Fitting a nanobody loop to a strand and helix surface on PqqD

This site on coenzyme PQQ synthesis protein D (PqqD) from Sphingomonadaceae posed a mixed chemical problem. A strand offered backbone hydrogen bonds, while the neighbouring helices set hydrophobic side chains beside glutamates, which are costly to strip of water. The binder was a 119-residue nanobody. All structures and outcomes here were model predictions, not experimental results.

Target sequence: MTLIESSVMDLATTICRNPEIMFTELGDKTMTMNIETGNYHELNSIGSAIWREIEQPVQIDLLRDRLCNRYDVSPEQCLSEMSDFLTELSALQMVVVGKEPTGN

Starting nanobody: QVQLAETGGGLVQPGGARTLSCAASESLSNLKGLGWYRQAPGKPRELVAEIFNDGPMKYGDSLKGRFTISRDNAANTVNLQMNNLAPEDTALYYCNAVLRGPFMTTYYWGQGTQVTVSS

In silico complex, binder last:
């Protein structure tokens, strides 16, 4: 089994929601379920904030800057944790990852 | 992604014993919690036992002293030892895992293994 090491996404990478994903917001949390497996996901307040920010395509550097301004965290820690989370969402087919800048 | 596979079900005589095993596709140390649930025909799914990385083991009220949950990190399995089985223990037994990340918690289920206690 390969050990999972922290890795960061390229700053120019774009990311957005997969529009086919059904979700429900409850307070500051987001809930979604994989109907085929019965597994379900609960995004906490920070995960939900990221989920809202990626409704439309956004570059990783801009997303990082928005999150760092909102949460008192170093840009390096922010990028690392954000990248891990977005990679997990990509593996679940909840997001689409691209290379085209959004022009923000 | 965590996949869970249950084994060890089958037909057992009243008063008998059986060990169920749940193999996880991810290291058990990465999971917040692991548990066994069961569902008898016409009844809701109920907790049998659960074990948390940093918390106590918990058992369903009607199962006191007969069932023991344990983890085997070398085999990467969570096991349920069931003793003194009775017909009311007949059910489909499911493994459950909780993976908690910094921003998202995911709840995983196995397909279940049937335990049938003959009358």
């Amino acid at each position: 089994m390969t050990l999972i090491e922290s890795s960061v996404m390229d700053l120019a990478t774009t990311i957005c929601r997969n529009p086919e994903i059904m979700f429900t917001e409850l307070g500051d949390k987001t809930m979604t379920m994989n109907i085929e497996t019965g597994n379900y996901h609960e995004l906490n307040s920070i995960g939900s904030a990221i989920w809202r920010e990626i409704e439309q395509p956004v570059q990783i550097d801009l997303l990082r800057d928005r999150l760092c301004n909102r949460y008192d965290v170093s840009p390096e820690q922010c990028l690392s944790e954000m990248s891990d989370f977005l990679t997990e969402l990509s593996a679940l087919q909840m997001v689409v990852v691209g290379k085209e800048p959004t022009g923000n | 992604q965590v996949q869970l596979a249950e084994t060890g079900g089958g037909l057992v005589q009243p008063g008998g014993a059986r060990t169920l095993s749940c193999a996880a596709s991810e290291s058990l140390s990465n999971l917040k919690g692991l548990g066994w649930y069961r569902q008898a025909p016409g009844k809701p799914r109920e907790l049998v036992a659960e074990i948390f990385n940093d918390g106590p083991m918990k058992y369903g009220d009607s199962l006191k002293g007969r069932f023991t949950i344990s983890r085997d990190n070398a085999a990467n399995t969570v096991n349920l030892q069931m003793n003194n089985l009775a017909p009311e223990d007949t059910a489909l037994y499911y493994c459950n895992a909780v993976l908690r990340g910094p921003f998202m918690t995911t709840y995983y289920w196995g397909q279940g293994t049937q335990v049938t206690v003959s009358s």

Numbering is sequential along each chain, not by an antibody scheme. Initially, the binder's CDR3 loop, from Pro102 to Tyr108, and framework Trp109 ran along target residues Asn39 to Asn44, with Phe103 and Met104 reaching the helices. Every mutation was in the binder, and each mutant was built from the best design so far, called the template.

1. Methionine 104 to tyrosine was paired with tyrosine 107 to threonine. Met104 had touched target His41, Leu43, Phe85, Glu88 and Leu89, while Tyr107 had rested on target Tyr40 and paired with its backbone. Against the template, these mutations were predicted to leave a far poorer binder. No reliable bound arrangement emerged. A rigid ring may have fitted badly at 104, but neither mutation was isolated.

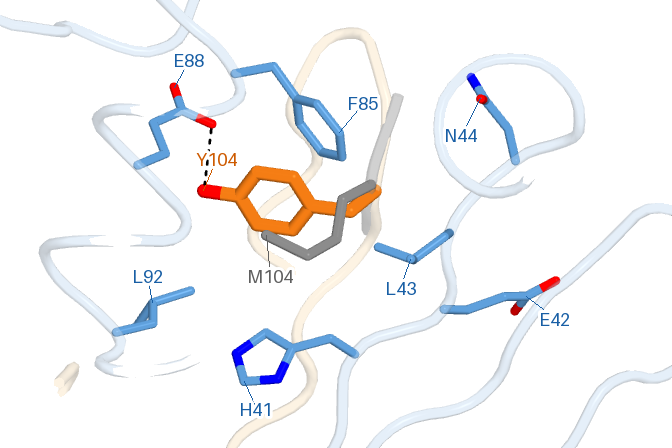
Methionine 104 to tyrosine, with the old side chain gray, the new one orange, and target residues including Leu43 and Phe85 blue. Throughout, dashed lines are the polar contacts of just the one model drawn; the text follows the consensus of the predictions, so the two can differ.

2. Phenylalanine 103 to leucine came with methionine 104 to tryptophan. Phe103 had bonded to the backbone of target Asn44 and occupied a pocket lined by Ile46, Gly47, Ile50, Glu81 and Phe85, beside Met104's patch. The double substitution sharply reduced predicted affinity. The binder could not be placed with confidence, possibly because tryptophan was too bulky for methionine's space.

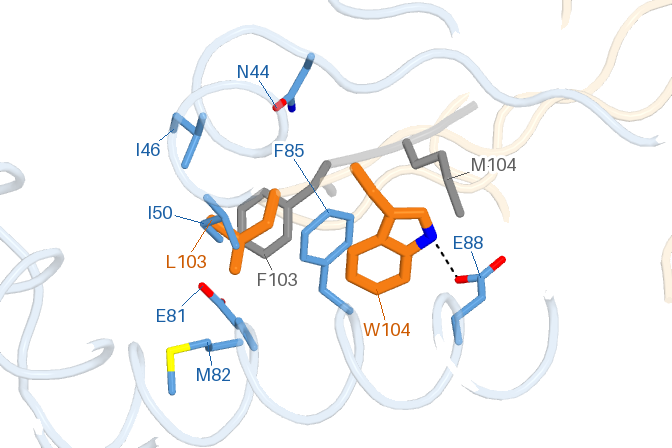
Phenylalanine 103 to leucine and methionine 104 to tryptophan, near target Ile46, Phe85 and Glu88.

3. Threonine 105 to tyrosine changed a residue whose backbone had paired with that of target Glu42. Versus the template, modelled binding was much weaker. There was no dependable complex to explain why. Beta-branched threonine favors extended backbones, so it may have helped the loop hold its shape.

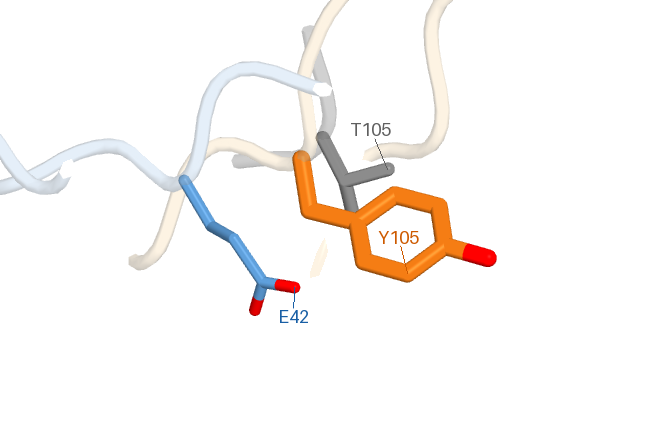
Threonine 105 to tyrosine, beside target Glu42.

4. Phenylalanine 103 to lysine replaced the ring lying among target Ile46, Gly47, Ile50, Glu81 and Phe85. The mutant showed reduced predicted binding. Lysine kept the backbone bond and formed a salt bridge with Glu81 but lost Gly47, while binder Met104 gained target Leu92 and Met94. The ion pair probably did not repay the cost of putting a charge in a mostly hydrophobic pocket.

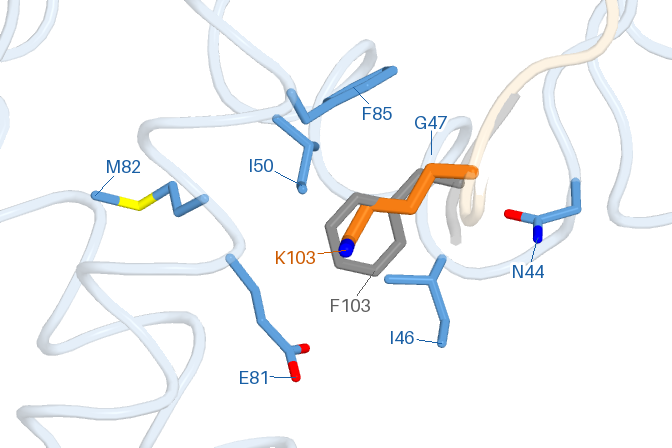
Phenylalanine 103 to lysine, among target Ile46, Ile50, Glu81 and Phe85.

5. Glycine 101 to lysine added a side chain where there had been no lasting target contact. Following this mutation, the modelled complex showed improved binding, and the mutant became the template. Lys101 formed a salt bridge with target Glu88, and binder Met104 picked up target Leu92. The likely advantage was pairing with an acidic residue without giving up any hydrophobic packing.

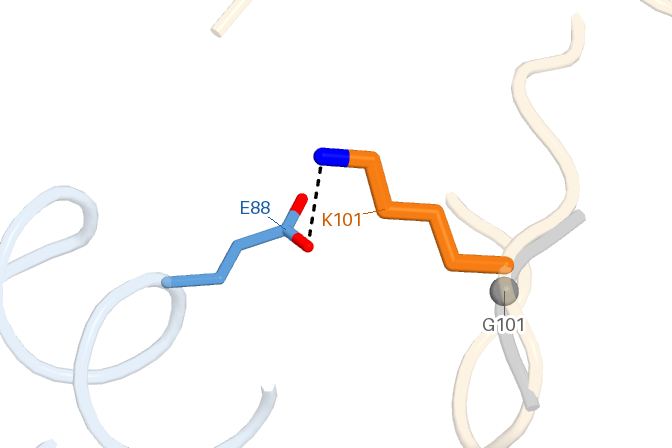
Glycine 101 to lysine, beside target Glu88.

6. Phenylalanine 103 to asparagine and tyrosine 108 to histidine replaced the pocket ring and a ring resting on target Asn39. Relative to the template, expected affinity was greatly lowered. The bound geometry was too uncertain to read. Small, polar asparagine seemed a poor match for the pocket, although the histidine could also have contributed.

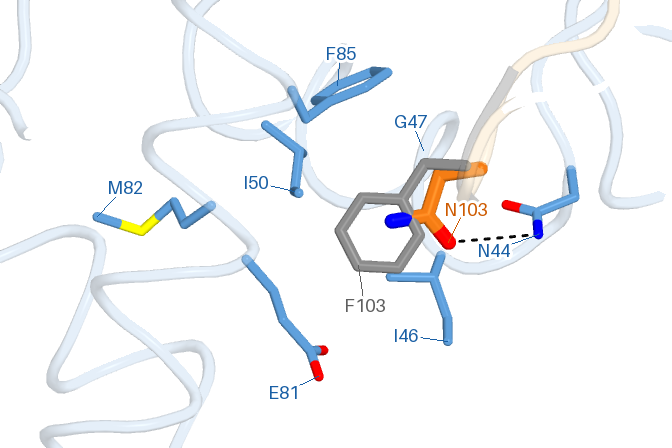
Phenylalanine 103 to asparagine, with target Ile46, Ile50 and Phe85.

7. This mutant combined leucine 99 to tyrosine, phenylalanine 103 to lysine, tyrosine 107 to tryptophan and tyrosine 108 to methionine. Leu99 had lacked a regular partner, and the others had touched the target's pocket, Tyr40 and Asn39, respectively. The set was predicted to make a poorer binder than the template. Tyr99 only grazed target Glu88 and Leu92, Trp107 added Glu42, and Lys103 paired with Glu81. Lost packing on Gly47 and Ile50, along with the loss of binder Lys101's salt bridge, may have outweighed those additions.

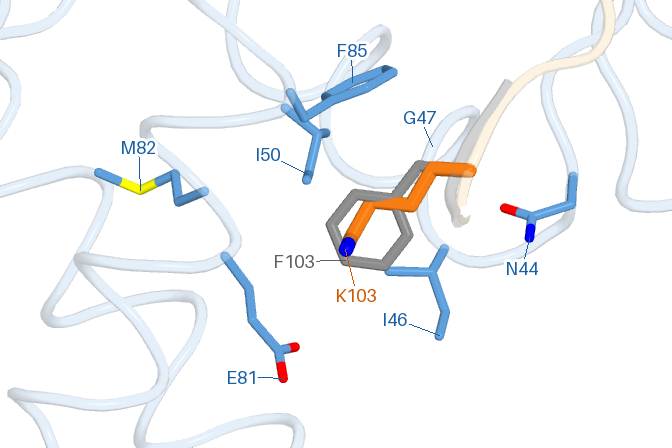
Phenylalanine 103 to lysine, with target Gly47, Ile50 and Glu81.

8. Proline 102 to threonine, phenylalanine 103 to methionine, threonine 105 to histidine and tyrosine 107 to threonine altered residues that had made backbone bonds to target Asn44, Glu42 and Tyr40. Together, the substitutions reduced computed affinity. Those bonds all survived, and Met103 touched the same pocket residues as phenylalanine, so the contacts did not explain the loss.

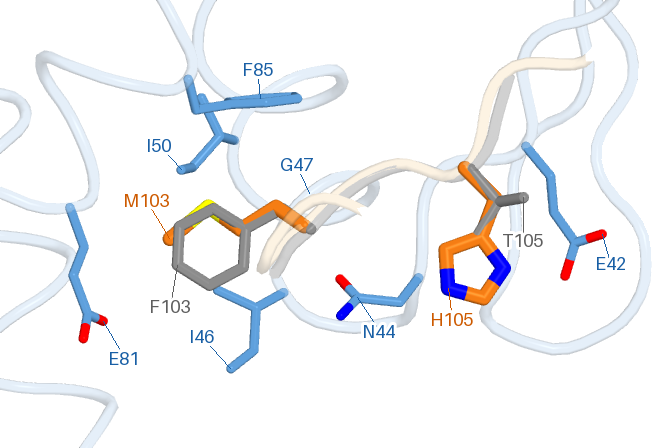
Phenylalanine 103 to methionine and threonine 105 to histidine, near target Glu42, Asn44 and Phe85.

9. Lysine 101 to leucine and phenylalanine 103 to lysine moved the positive charge from beside target Glu88 into the pocket. Compared with the template, predicted binding was far weaker. Leu101 touched Glu88 without a salt bridge, binder Met104 lost Glu88, and Lys103 again paired with target Glu81. The mutant probably paid both for removing a useful charge and for partly burying a new one.

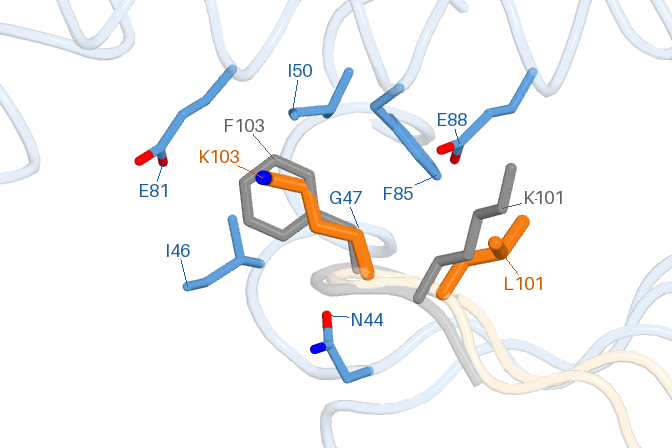
Lysine 101 to leucine and phenylalanine 103 to lysine, with target Glu81, Phe85 and Glu88.

10. Leucine 99 to isoleucine, at a position without persistent target contact, accompanied phenylalanine 103 to leucine in the pocket. This mutant showed reduced binding in the prediction. Ile99 found no partner, and Leu103 kept target Asn44, Ile46 and Phe85 but lost Gly47, Ile50 and Glu81. Either looser packing in this template or an indirect effect of Ile99 could have been responsible.

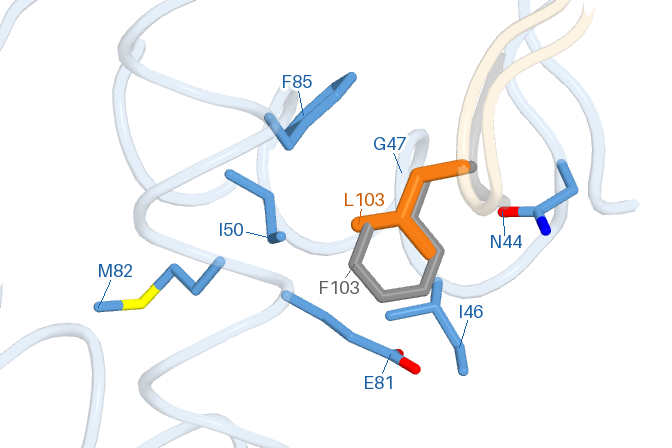
Phenylalanine 103 to leucine, among target Ile46, Ile50 and Phe85.

11. Methionine 104 to histidine replaced a side chain spanning target His41, Leu43, Phe85, Glu88, Leu89 and Leu92. After the change, the modelled complex showed severely impaired binding. Histidine retained only Leu43, Phe85 and Glu88. A flat, polar ring presumably suited this largely oily patch less well than a nonpolar chain.

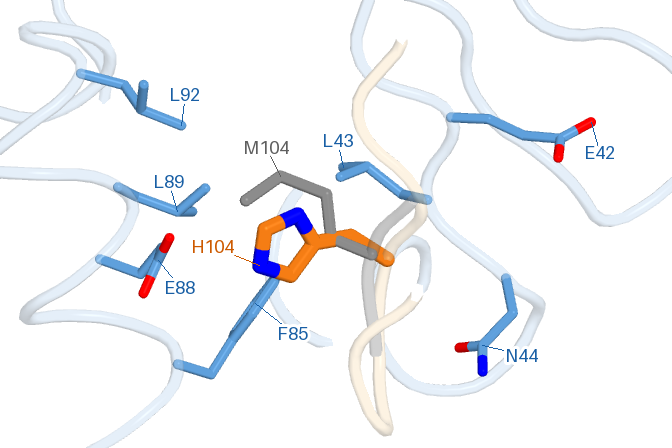
Methionine 104 to histidine, with target Leu43, Phe85, Leu89 and Leu92.

12. Consider leucine 34 to alanine with threonine 106 to serine. Leu34, in CDR1, had not engaged the target, while Thr106 had touched and hydrogen-bonded to target His41. Relative to the template, predicted affinity was raised, and both mutations were carried forward. Ser106 preserved the His41 interactions, binder Tyr108 gained His41, and binder Trp109 gained target Gly38. Smaller side chains may have let the loop settle closer, though neither mutation could be credited alone.

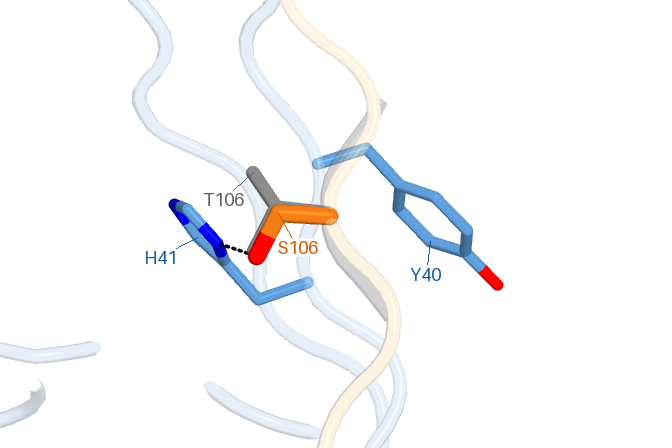
Threonine 106 to serine, beside target Tyr40 and His41.

13. Phenylalanine 103 to leucine, now on its own, replaced the ring that reached target Gly47, Ile50 and Glu81. It was predicted to leave binding about unchanged, and the template was kept. Leucine gave up those contacts but held Ile46, Phe85 and the Asn44 backbone bond. In this background, a smaller hydrophobic residue apparently sufficed.

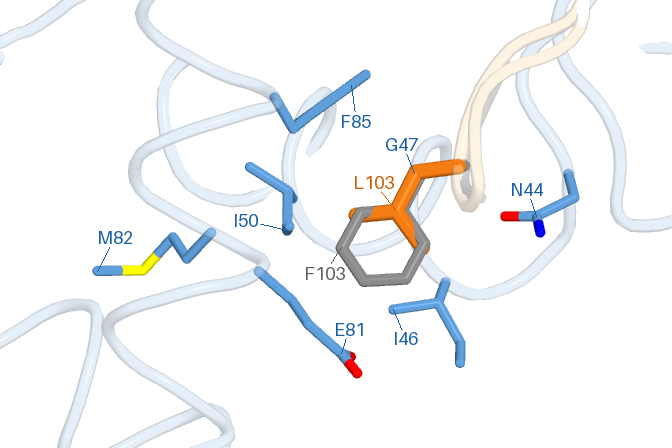
Phenylalanine 103 to leucine, with target Asn44, Ile46 and Phe85.

14. Tyrosine 108 to methionine removed a ring lying against target Asn39 and His41. The substitution reduced predicted affinity. Met108 kept only Asn39, and binder Gln1 lost touch with target Leu92. The broad tyrosine side chain probably covered this end of the site better than a narrow, flexible one.

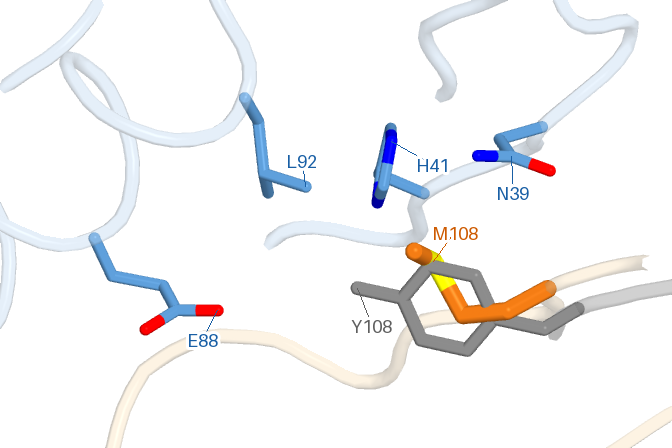
Tyrosine 108 to methionine, near target Asn39, His41 and Leu92.

15. Proline 102 to asparagine, methionine 104 to threonine, serine 106 to glutamine and tyrosine 108 to methionine came together. On the target, Pro102 had contacted Asn44, Met104 the Leu43 patch, Ser106 His41, and Tyr108 both Asn39 and His41. Versus the template, computed binding was much weaker. Thr104 and Gln106 hydrogen-bonded to target Glu88, but Lys101's salt bridge disappeared and packing shrank at 104 and 108. The new bonds were likely poor compensation.

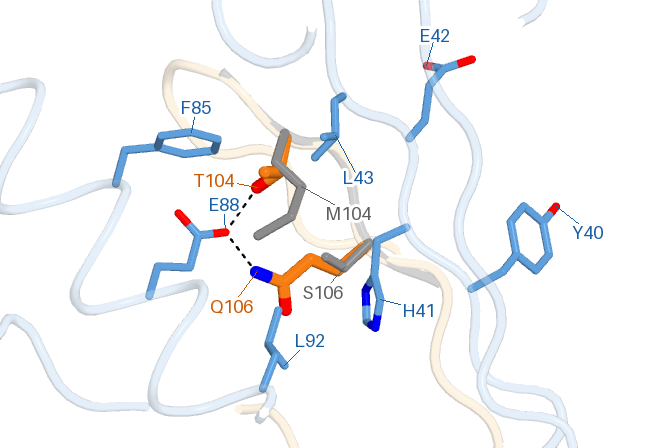
Methionine 104 to threonine and serine 106 to glutamine, with target His41, Leu43 and Glu88.

16. Lysine 101 to aspartate, phenylalanine 103 to tyrosine, serine 106 to threonine and tyrosine 108 to phenylalanine changed the partners of the target's Glu88, pocket, His41 and Asn39. The mutant showed greatly reduced predicted binding. Tyr103 added a hydrogen bond to target Glu81, but Asp101 scarcely met Glu88, Phe108 lost His41, and binder Trp109 lost Gly38. Replacing a salt bridge with like charges was a plausible contributor.

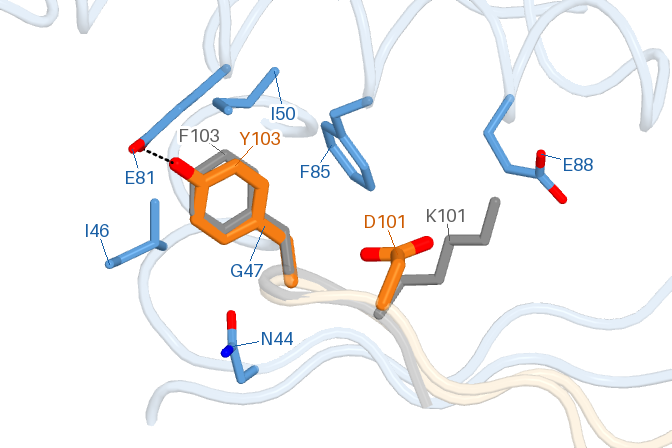
Lysine 101 to aspartate and phenylalanine 103 to tyrosine, with target Glu81, Phe85 and Glu88.

17. Tyrosine 108 to asparagine put a short amide where the ring had met target Asn39 and His41. Following this mutation, the complex showed heavily impaired binding in the model. Asn108 still touched Asn39, but both it and binder Ser106 lacked packing against His41. This suggested that tyrosine also supported its neighbour's fit.

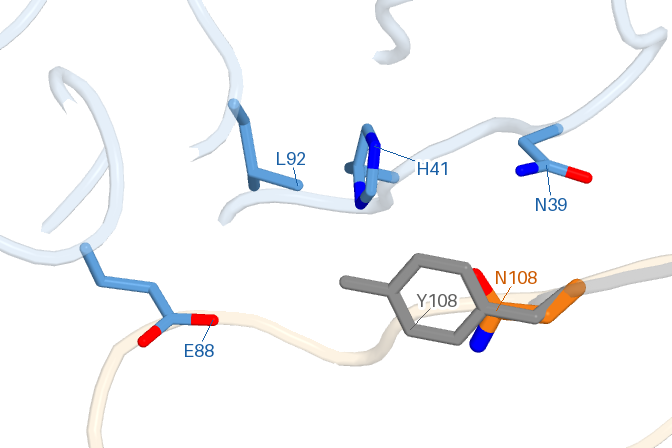
Tyrosine 108 to asparagine, beside target Asn39 and His41.

18. Consider glycine 33 to alanine, phenylalanine 103 to leucine, methionine 104 to isoleucine and tyrosine 107 to histidine. Gly33, in CDR1, had made no sustained contact, and the others had touched the target's pocket, Leu43 patch and Tyr40, respectively. Predicted affinity was raised, and this mutant became the template. Leu103 met target Ile46, Gly47 and Phe85, Ile104 met His41, Leu43 and Phe85, and His107 added a hydrogen bond to Tyr40, while Ala33 remained unengaged. The extra bond and isoleucine's preference for extended backbones may have helped, but the contributions could not be separated.

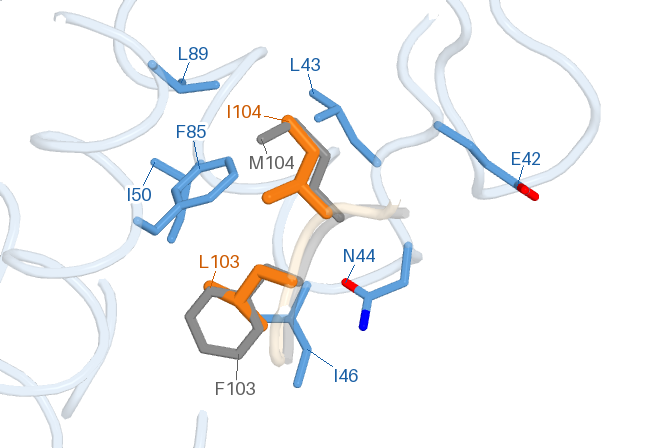
Phenylalanine 103 to leucine and methionine 104 to isoleucine, with target Leu43, Ile46 and Phe85.

Mutant 18 was the best design overall, with a confidently modelled interface and far better predicted binding than the start. It had acquired Ala33, Ala34, Lys101, Leu103, Ile104, Ser106 and His107.

Final nanobody: QVQLAETGGGLVQPGGARTLSCAASESLSNLKAAGWYRQAPGKPRELVAEIFNDGPMKYGDSLKGRFTISRDNAANTVNLQMNNLAPEDTALYYCNAVLRKPLITSHYWGQGTQVTVSS

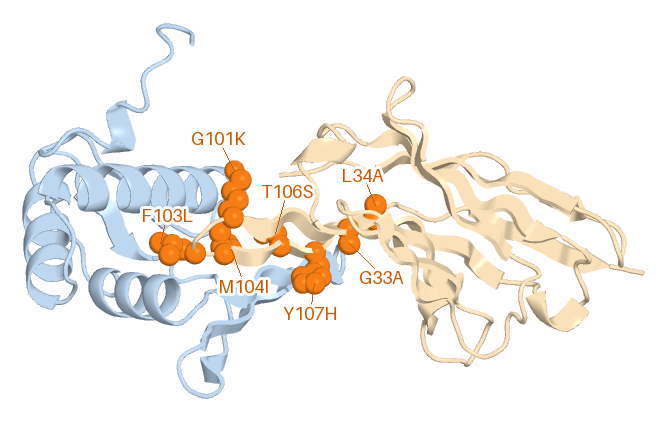
The final complex, with the target pale blue, the binder pale orange, and side chains that differ from the start as orange spheres.

The predictions favored a CDR3 that paired its backbone with target Tyr40, Glu42 and Asn44 and turned nonpolar side chains toward the helices. That meant phenylalanine or, in a suitable background, leucine at binder position 103, and methionine or isoleucine at 104. Around this core they favored lysine at 101 for target Glu88, threonine at 105, a small hydroxyl residue at 106 for His41, tyrosine or histidine at 107 for Tyr40, and tyrosine at 108 across Asn39 and His41. Ile104, Ser106, His107 and the CDR1 alanines were supported only in combination with other mutations.

The predictions argued against lysine at 103, histidine at 104, tyrosine at 105, and methionine or asparagine at 108. Combined mutants also cast doubt on large rings at 104 and on removing the positive charge at 101. Added polar contacts were favored when the hydrophobic positions stayed hydrophobic and the salt bridge to target Glu88 was in place.